A nanobody against the HTH-type transcriptional regulator tfdS

The starting design was a 126-residue nanobody that sat with all three CDR loops against a largely helical face of tfdS from Lachnospiraceae. Nothing was measured; all structures and binding outcomes were computed. Numbering is sequential along each chain, without an antibody scheme.

Target: MTLQQLKYVVTVAETGTITNAAKKLYISQPSLTNAIHELEKEMNIVIFQRTNKGIVLSREGEDFLEYARQVLEQAAILEDKYKGQDGGRTQFFLLFRGDFFTFGEKEKYPCERQGNAV

Starting design: EVQLLESGGGLVQAGDSLRLSCAASGRTLSNYNVGWFRQAPGKEREFVAAITGFLGITYYADSVKGRFTISRDNAKNTVYLQMNSLKPEDTAIYYCAAIKVGRGGDLSDAEYYAYWGQGTQVTVSS

This is the structural model for those sequences.
């Protein structure tokens, strides 16, 4: 289980469709679907159900989302506390907070974003 | 059950700014996606902006992009719509709407929102 997988679940739940979530995450729809399926398999639960209105949380999915939000919230608090001691892996927190401030930026074209890592 | 109350509407001149507020009671908005819609007399209700519950992902109609900013303050259980560079075409009743995260649907589609406020009038004179 990774913070990125939890971010994927929350993003799909909030955007309502795999298409919109994949766009926001800058990944392909098959990659997003596969990542969620792997998480569901690991956790032995069904998080999402397909409907005519889009992707809806199952009952287990609602419970899982609550925990996922708490984990991501604590990760964001950790970043806020140590902001200015920046390392490459704070990219996940920057994406959630909308902050683009990174201390000691390594402004090469993929390294600064690092939004696809971890 | 979520109850929504819009405020901040009024009469302003073209080029002015207004900030609308959507205050919720009954439930916290942290688990809800919130959208703003507007309806001018004789026209269909149209999407303005939306913000997601936890991640704060924002969406804007093309007609307001760059002028309007949606935001949320979870401590005050309130979503805001900052409207800058107002035009006479922005004249409408503005409604906020909410739906619990994970109910599917398109955030720009009024049909998928479960809870609605009563609306606040915004009038922009030239």
């Amino acid at each position: 289980m990774t913070l990125q997988q939890l971010k994927y679940v929350v993003t799909v739940a909030e955007t309502g469709t795999i298409t919109n979530a994949a766009k926001k995450l800058y990944i392909s729809q098959p990659s997003l679907t596969n990542a969620i399926h792997e998480l569901e398999k690991e956790m032995n639960i069904v998080i999402f159900q397909r409907t005519n209105k889009g992707i809806v949380l199952s009952r287990e999915g609602e419970d899982f989302l609550e925990y996922a939000r708490q984990v991501l919230e604590q990760a964001a608090i950790l970043e806020d506390k140590y902001k200015g001691q920046d390392g490459g892996r704070t990219q996940f927190f920057l994406l959630f907070r909308g902050d683009f401030f990174t201390f000691g930026e390594k402004e090469k074209y993929p390294c600064e974003r690092q939004g696809n890592a971890v | 059950e979520v109850q929504l109350l819009e405020s901040g509407g009024g009469l302003v001149q073209a080029g002015d700014s207004l900030r609308l507020s959507c205050a919720a009671s009954g439930r916290t908005l942290s688990n809800y996606n919130v959208g703003w819609f507007r309806q001018a007399p004789g026209k269909e209700r149209e999407f303005v902006a939306a913000i997601t519950g936890f991640l704060g992902i924002t969406y804007y109609a093309d007609s307001v992009k760059g002028r309007f900013t949606i935001s949320r303050d979870n401590a005050k259980n309130t979503v805001y719509l900052q409207m800058n560079s107002l035009k006479p075409e922005d004249t409408a009743i503005y409604y906020c709407a909410a739906i619990k995260v994970g109910r599917g649907g398109d955030l720009s589609d009024a049909e998928y929102y479960a809870y609605w406020g009563q609306g606040t009038q915004v009038t922009v004179s030239s």

The binder surrounded target E14 with hydrogen bonds from N33, T52 and the backbones of F54 and L55. CDR1 reached target R69, while in CDR3, G102 and G105 paired their backbones with the target's.

The first candidate changed G to R at position 56, in CDR2. Relative to the start, this made the predicted interaction neither stronger nor weaker. Both residues only grazed target E14, and the starting design remained the incumbent, the best so far.

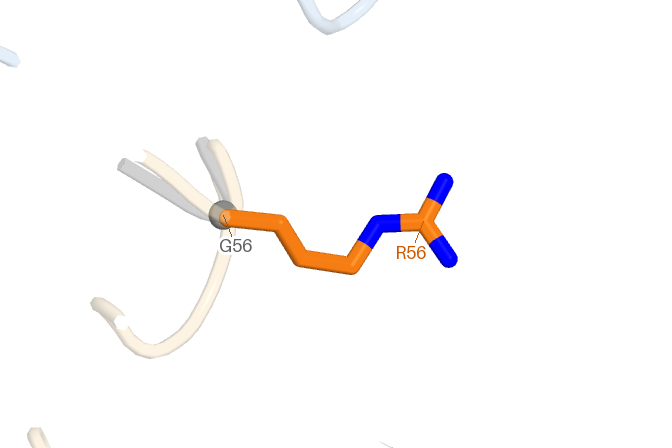
G to R at position 56, old side chain gray and new orange, with no target residue (blue elsewhere) near enough to draw. Each close-up shows one of several predicted models, with close polar atoms joined by dashes; the description keeps to bonds found in a majority of the models.

The variant with G to R at position 53, modelled with the target, was seemingly a weaker binder. Its backbone gained a hydrogen bond to target E14, but the pose shifted, parting binder N31 from target R69 and binder F54 from target L72. Those losses may have outweighed the gain.

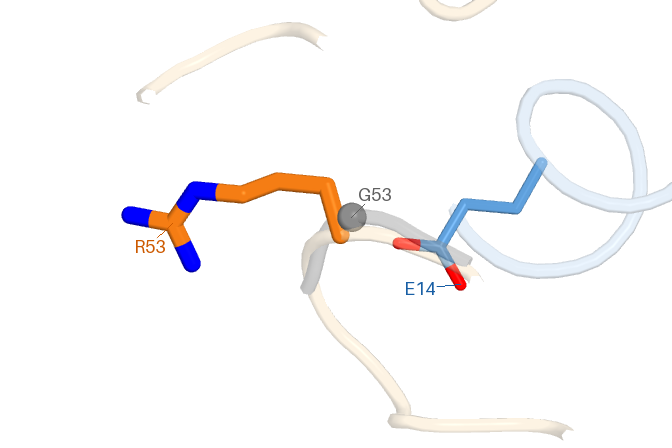
G to R at position 53 beside target E14, with the old binder laid onto the new pose.

With I to L at position 99 and D to G at position 109, binding was expected to be comparable. Neither CDR3 position had a lasting target contact before or after, and the edits were dropped.

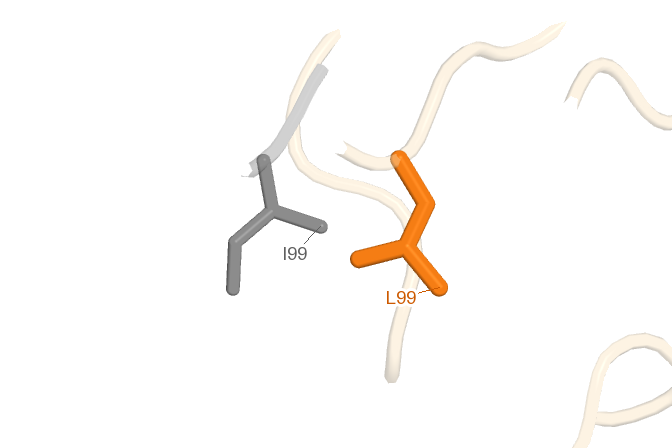
I to L at position 99, with no target residue near enough to draw.

Edited by Y to N at position 59 and G to F at position 105, the nanobody was predicted to bind far less strongly. The shorter asparagine lost tyrosine's contact with target K24. Phenylalanine lay against target K53 and G54 but lacked glycine's backbone hydrogen bond to K53. Either loss could have mattered.

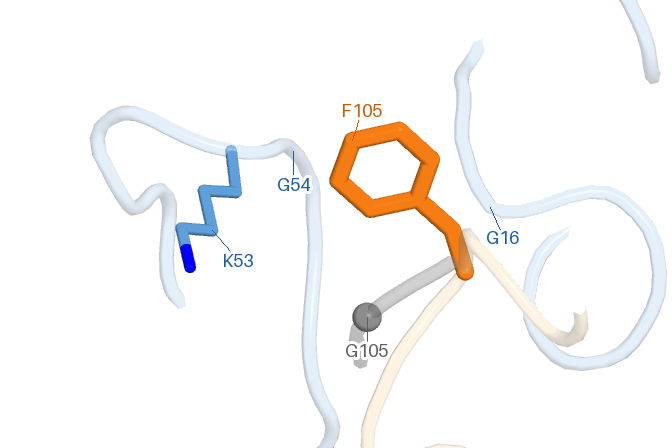
G to F at position 105 near target G16, K53 and G54, with the old binder laid onto the new pose.

The mutant with G to W at position 53 was expected to bind more avidly than the incumbent, and replaced it. The pose shifted, but tryptophan only brushed target E14 and R69, so the contacts did not explain the gain.

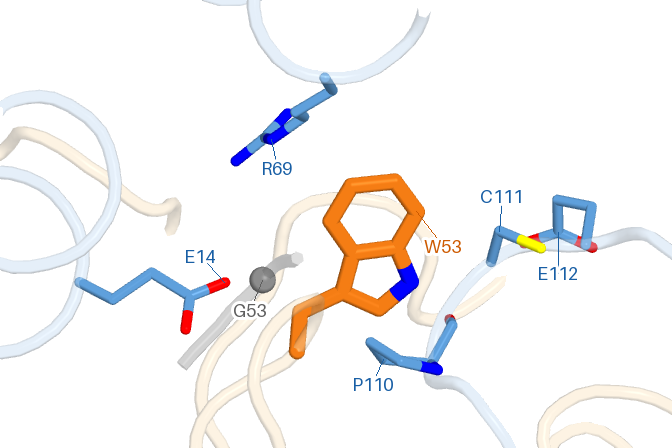
G to W at position 53 near target E14 and R69.

A candidate with V to T at position 101 came out behind the incumbent in the predictions. Valine had rested on target A13 and E14; threonine lost the A13 contact and hydrogen-bonded to target R69. A polar bond was apparently a poor exchange for that nonpolar fit.

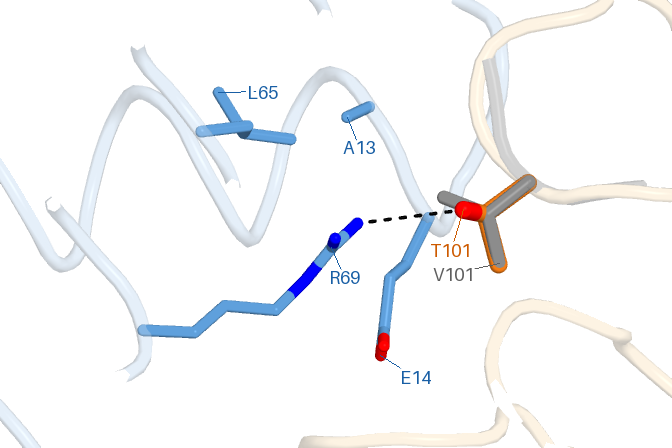
V to T at position 101 near target A13, E14 and R69.

Relative to the incumbent, G to P at position 105 made the computed interaction far weaker. Proline touched target K53, but the backbone hydrogen bond to it vanished. Proline has no amide hydrogen and restricts the chain, either of which could have prevented the pairing.

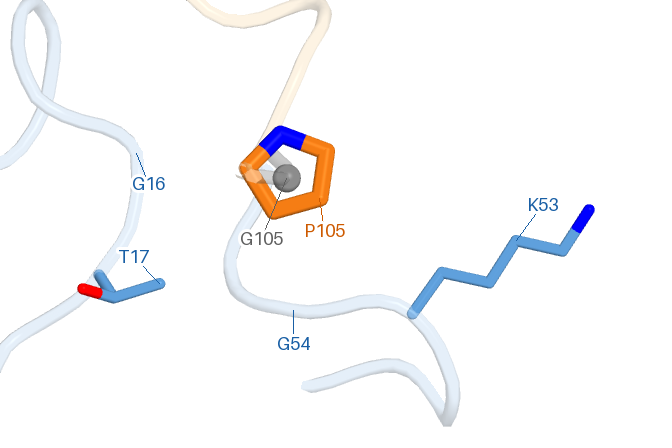
G to P at position 105 near target G16 and K53.

Modelled in the complex, the variant with L to R at position 107 seemed no different as a binder and was set aside. Leucine had skimmed target E14 and T15; arginine hydrogen-bonded to the E14 backbone without evident benefit.

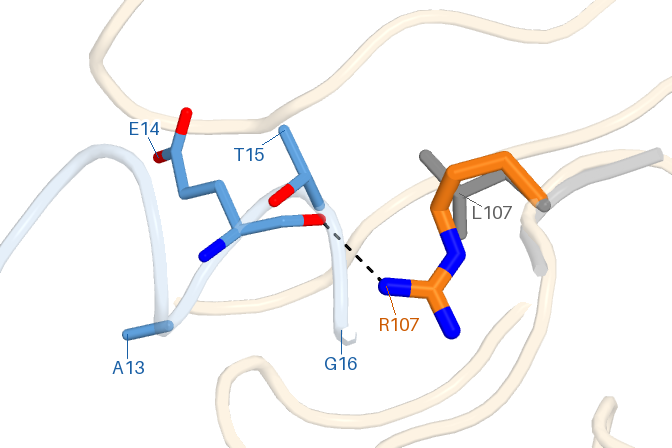
L to R at position 107 near target E14 and T15.

With W to I at position 53, binding was expected to be poorer. Tryptophan's light contacts gave way to a backbone hydrogen bond to target E14. Arginine had made the same bond here and also fared worse, suggesting that this bond was not what the position needed.

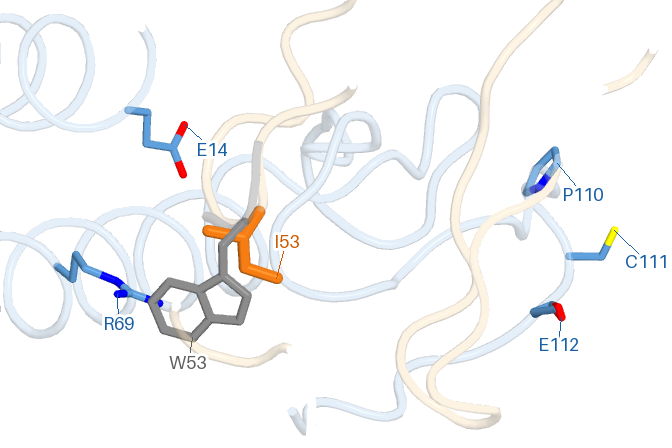
W to I at position 53 near target E14 and R69.

Given L to E at position 55 and V to D at position 101, the nanobody was predicted to bind much less strongly. Binder E55 formed a salt bridge with target K7, and binder D101 another with target R69. However, both carboxylates lay near target E14, and binder T58 and Y59 let go of target K24. Charge repulsion plausibly outweighed the new bridges.

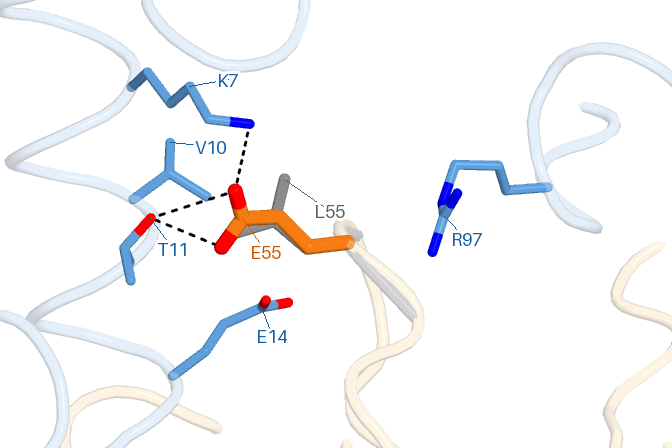
L to E at position 55 near target K7, T11 and E14, with the old binder laid onto the new pose.

The mutant with V to L at position 101 and L to K at position 107 was expected to bind far less avidly. Leucine at 101 traded target A13 for L65, and lysine bonded to the backbones of target E14 and T15. Meanwhile binder G105 and Y112 lost their hold on target K53, and binder T58 its bond to target K24. The shifted pose probably cost more than it offered.

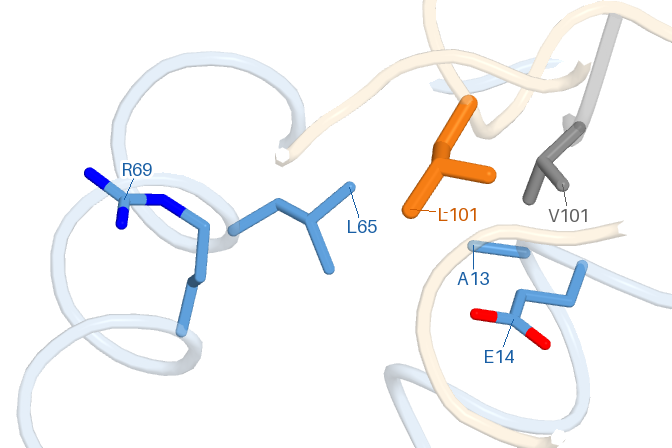
V to L at position 101 near target A13, E14 and L65.

A candidate with I to E at position 57 and D to S at position 106 fell behind the incumbent in predicted binding. Glutamate kept isoleucine's contact with target K24 but not F103, and binder L55 no longer leaned on target E14. Serine, like aspartate, made only glancing contacts. Lost packing was a possible cause, though neither edit was isolated.

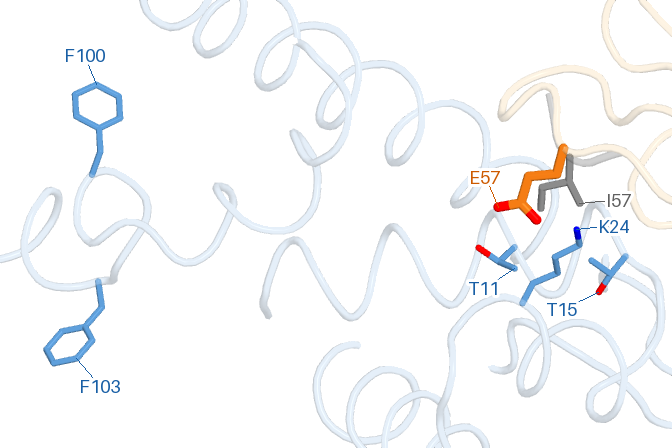
I to E at position 57 near target K24 and F103.

Together, G to R at position 104 and A to D at position 114 made the modelled interaction far weaker. Arginine pressed on target K53 and G54 where glycine had hardly touched, while binder G105 and Y112 lost their contacts with K53. Position 114 stayed out of the interface. Again a large setback accompanied loss of the G105 backbone bond.

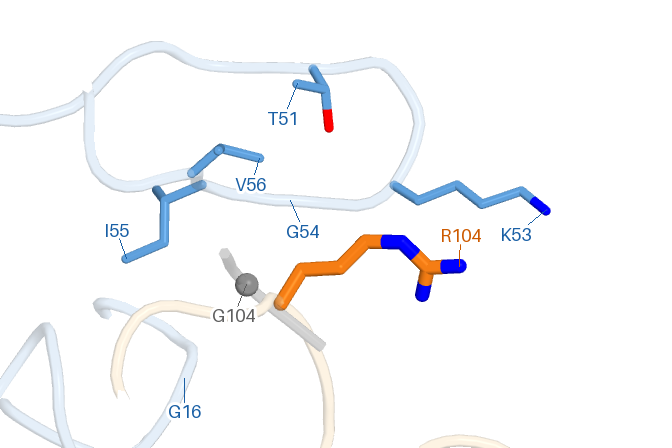
G to R at position 104 near target K53 and G54.

The variant with G to R at position 56 and Y to N at position 112 appeared, as modelled, a stronger binder and became the incumbent. Arginine still only grazed target E14, and asparagine touched target K53 less than tyrosine had, leaving the gain unexplained. Arginine alone had been neutral, but before binder W53 was present, so neither edit could take the credit.

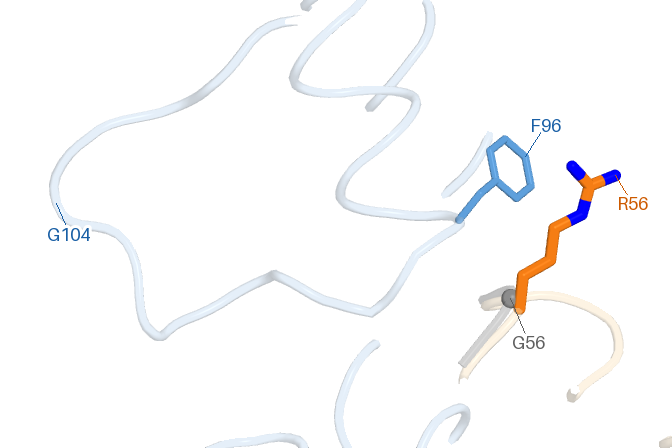
G to R at position 56 near target F96 and G104.

With Y to F at position 59, binding was expected to be better, and the edit was kept. Tyrosine had lain against target K24; phenylalanine reached target T15 and N20 as well. In the shifted pose, binder R56 formed a salt bridge with target D99. Removing the hydroxyl may have let the ring settle more closely.

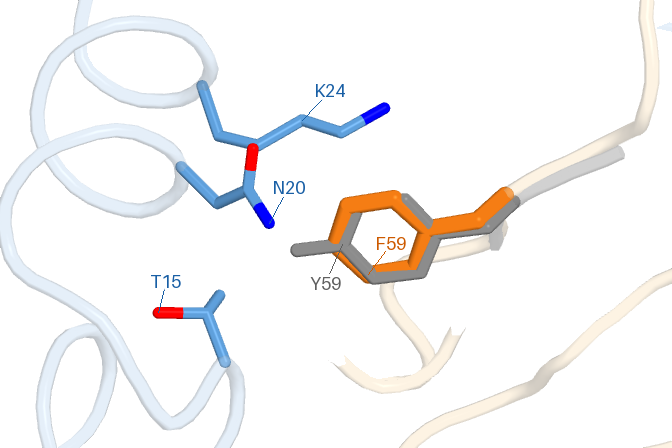
Y to F at position 59 near target T15, N20 and K24.

This candidate was the best overall, carrying W53, R56, F59 and N112. It was predicted to bind far better than the start, with a confidently modelled interface.

Final design: EVQLLESGGGLVQAGDSLRLSCAASGRTLSNYNVGWFRQAPGKEREFVAAITWFLRITFYADSVKGRFTISRDNAKNTVYLQMNSLKPEDTAIYYCAAIKVGRGGDLSDAENYAYWGQGTQVTVSS

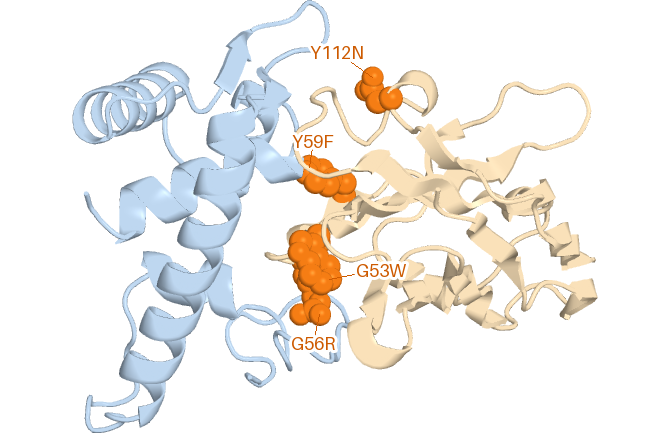
The final complex, target pale blue and binder pale orange, with side chains that differ from the start as orange spheres.

The predictions favored a binder that held target E14 through hydrogen bonds from N33, T52 and the CDR2 backbone, with nonpolar side chains around them. Binder F54 and L55 covered the neighbouring helices, I57 and F59 lay on target T15 and K24, and a compact valine at 101 fitted target A13. Tryptophan was preferred at binder position 53, as was the pair R56 and N112, with the arginine ultimately reaching target D99.

In CDR3, the predictions favored keeping glycine at 102, 104 and 105, leaving the loop free to pair with the target backbone. Every candidate that lost the bond between binder G105 and target K53 fared far worse. The changes to avoid were bulk or rigidity in that stretch and acidic side chains beside target E14, even where they brought new contacts or salt bridges.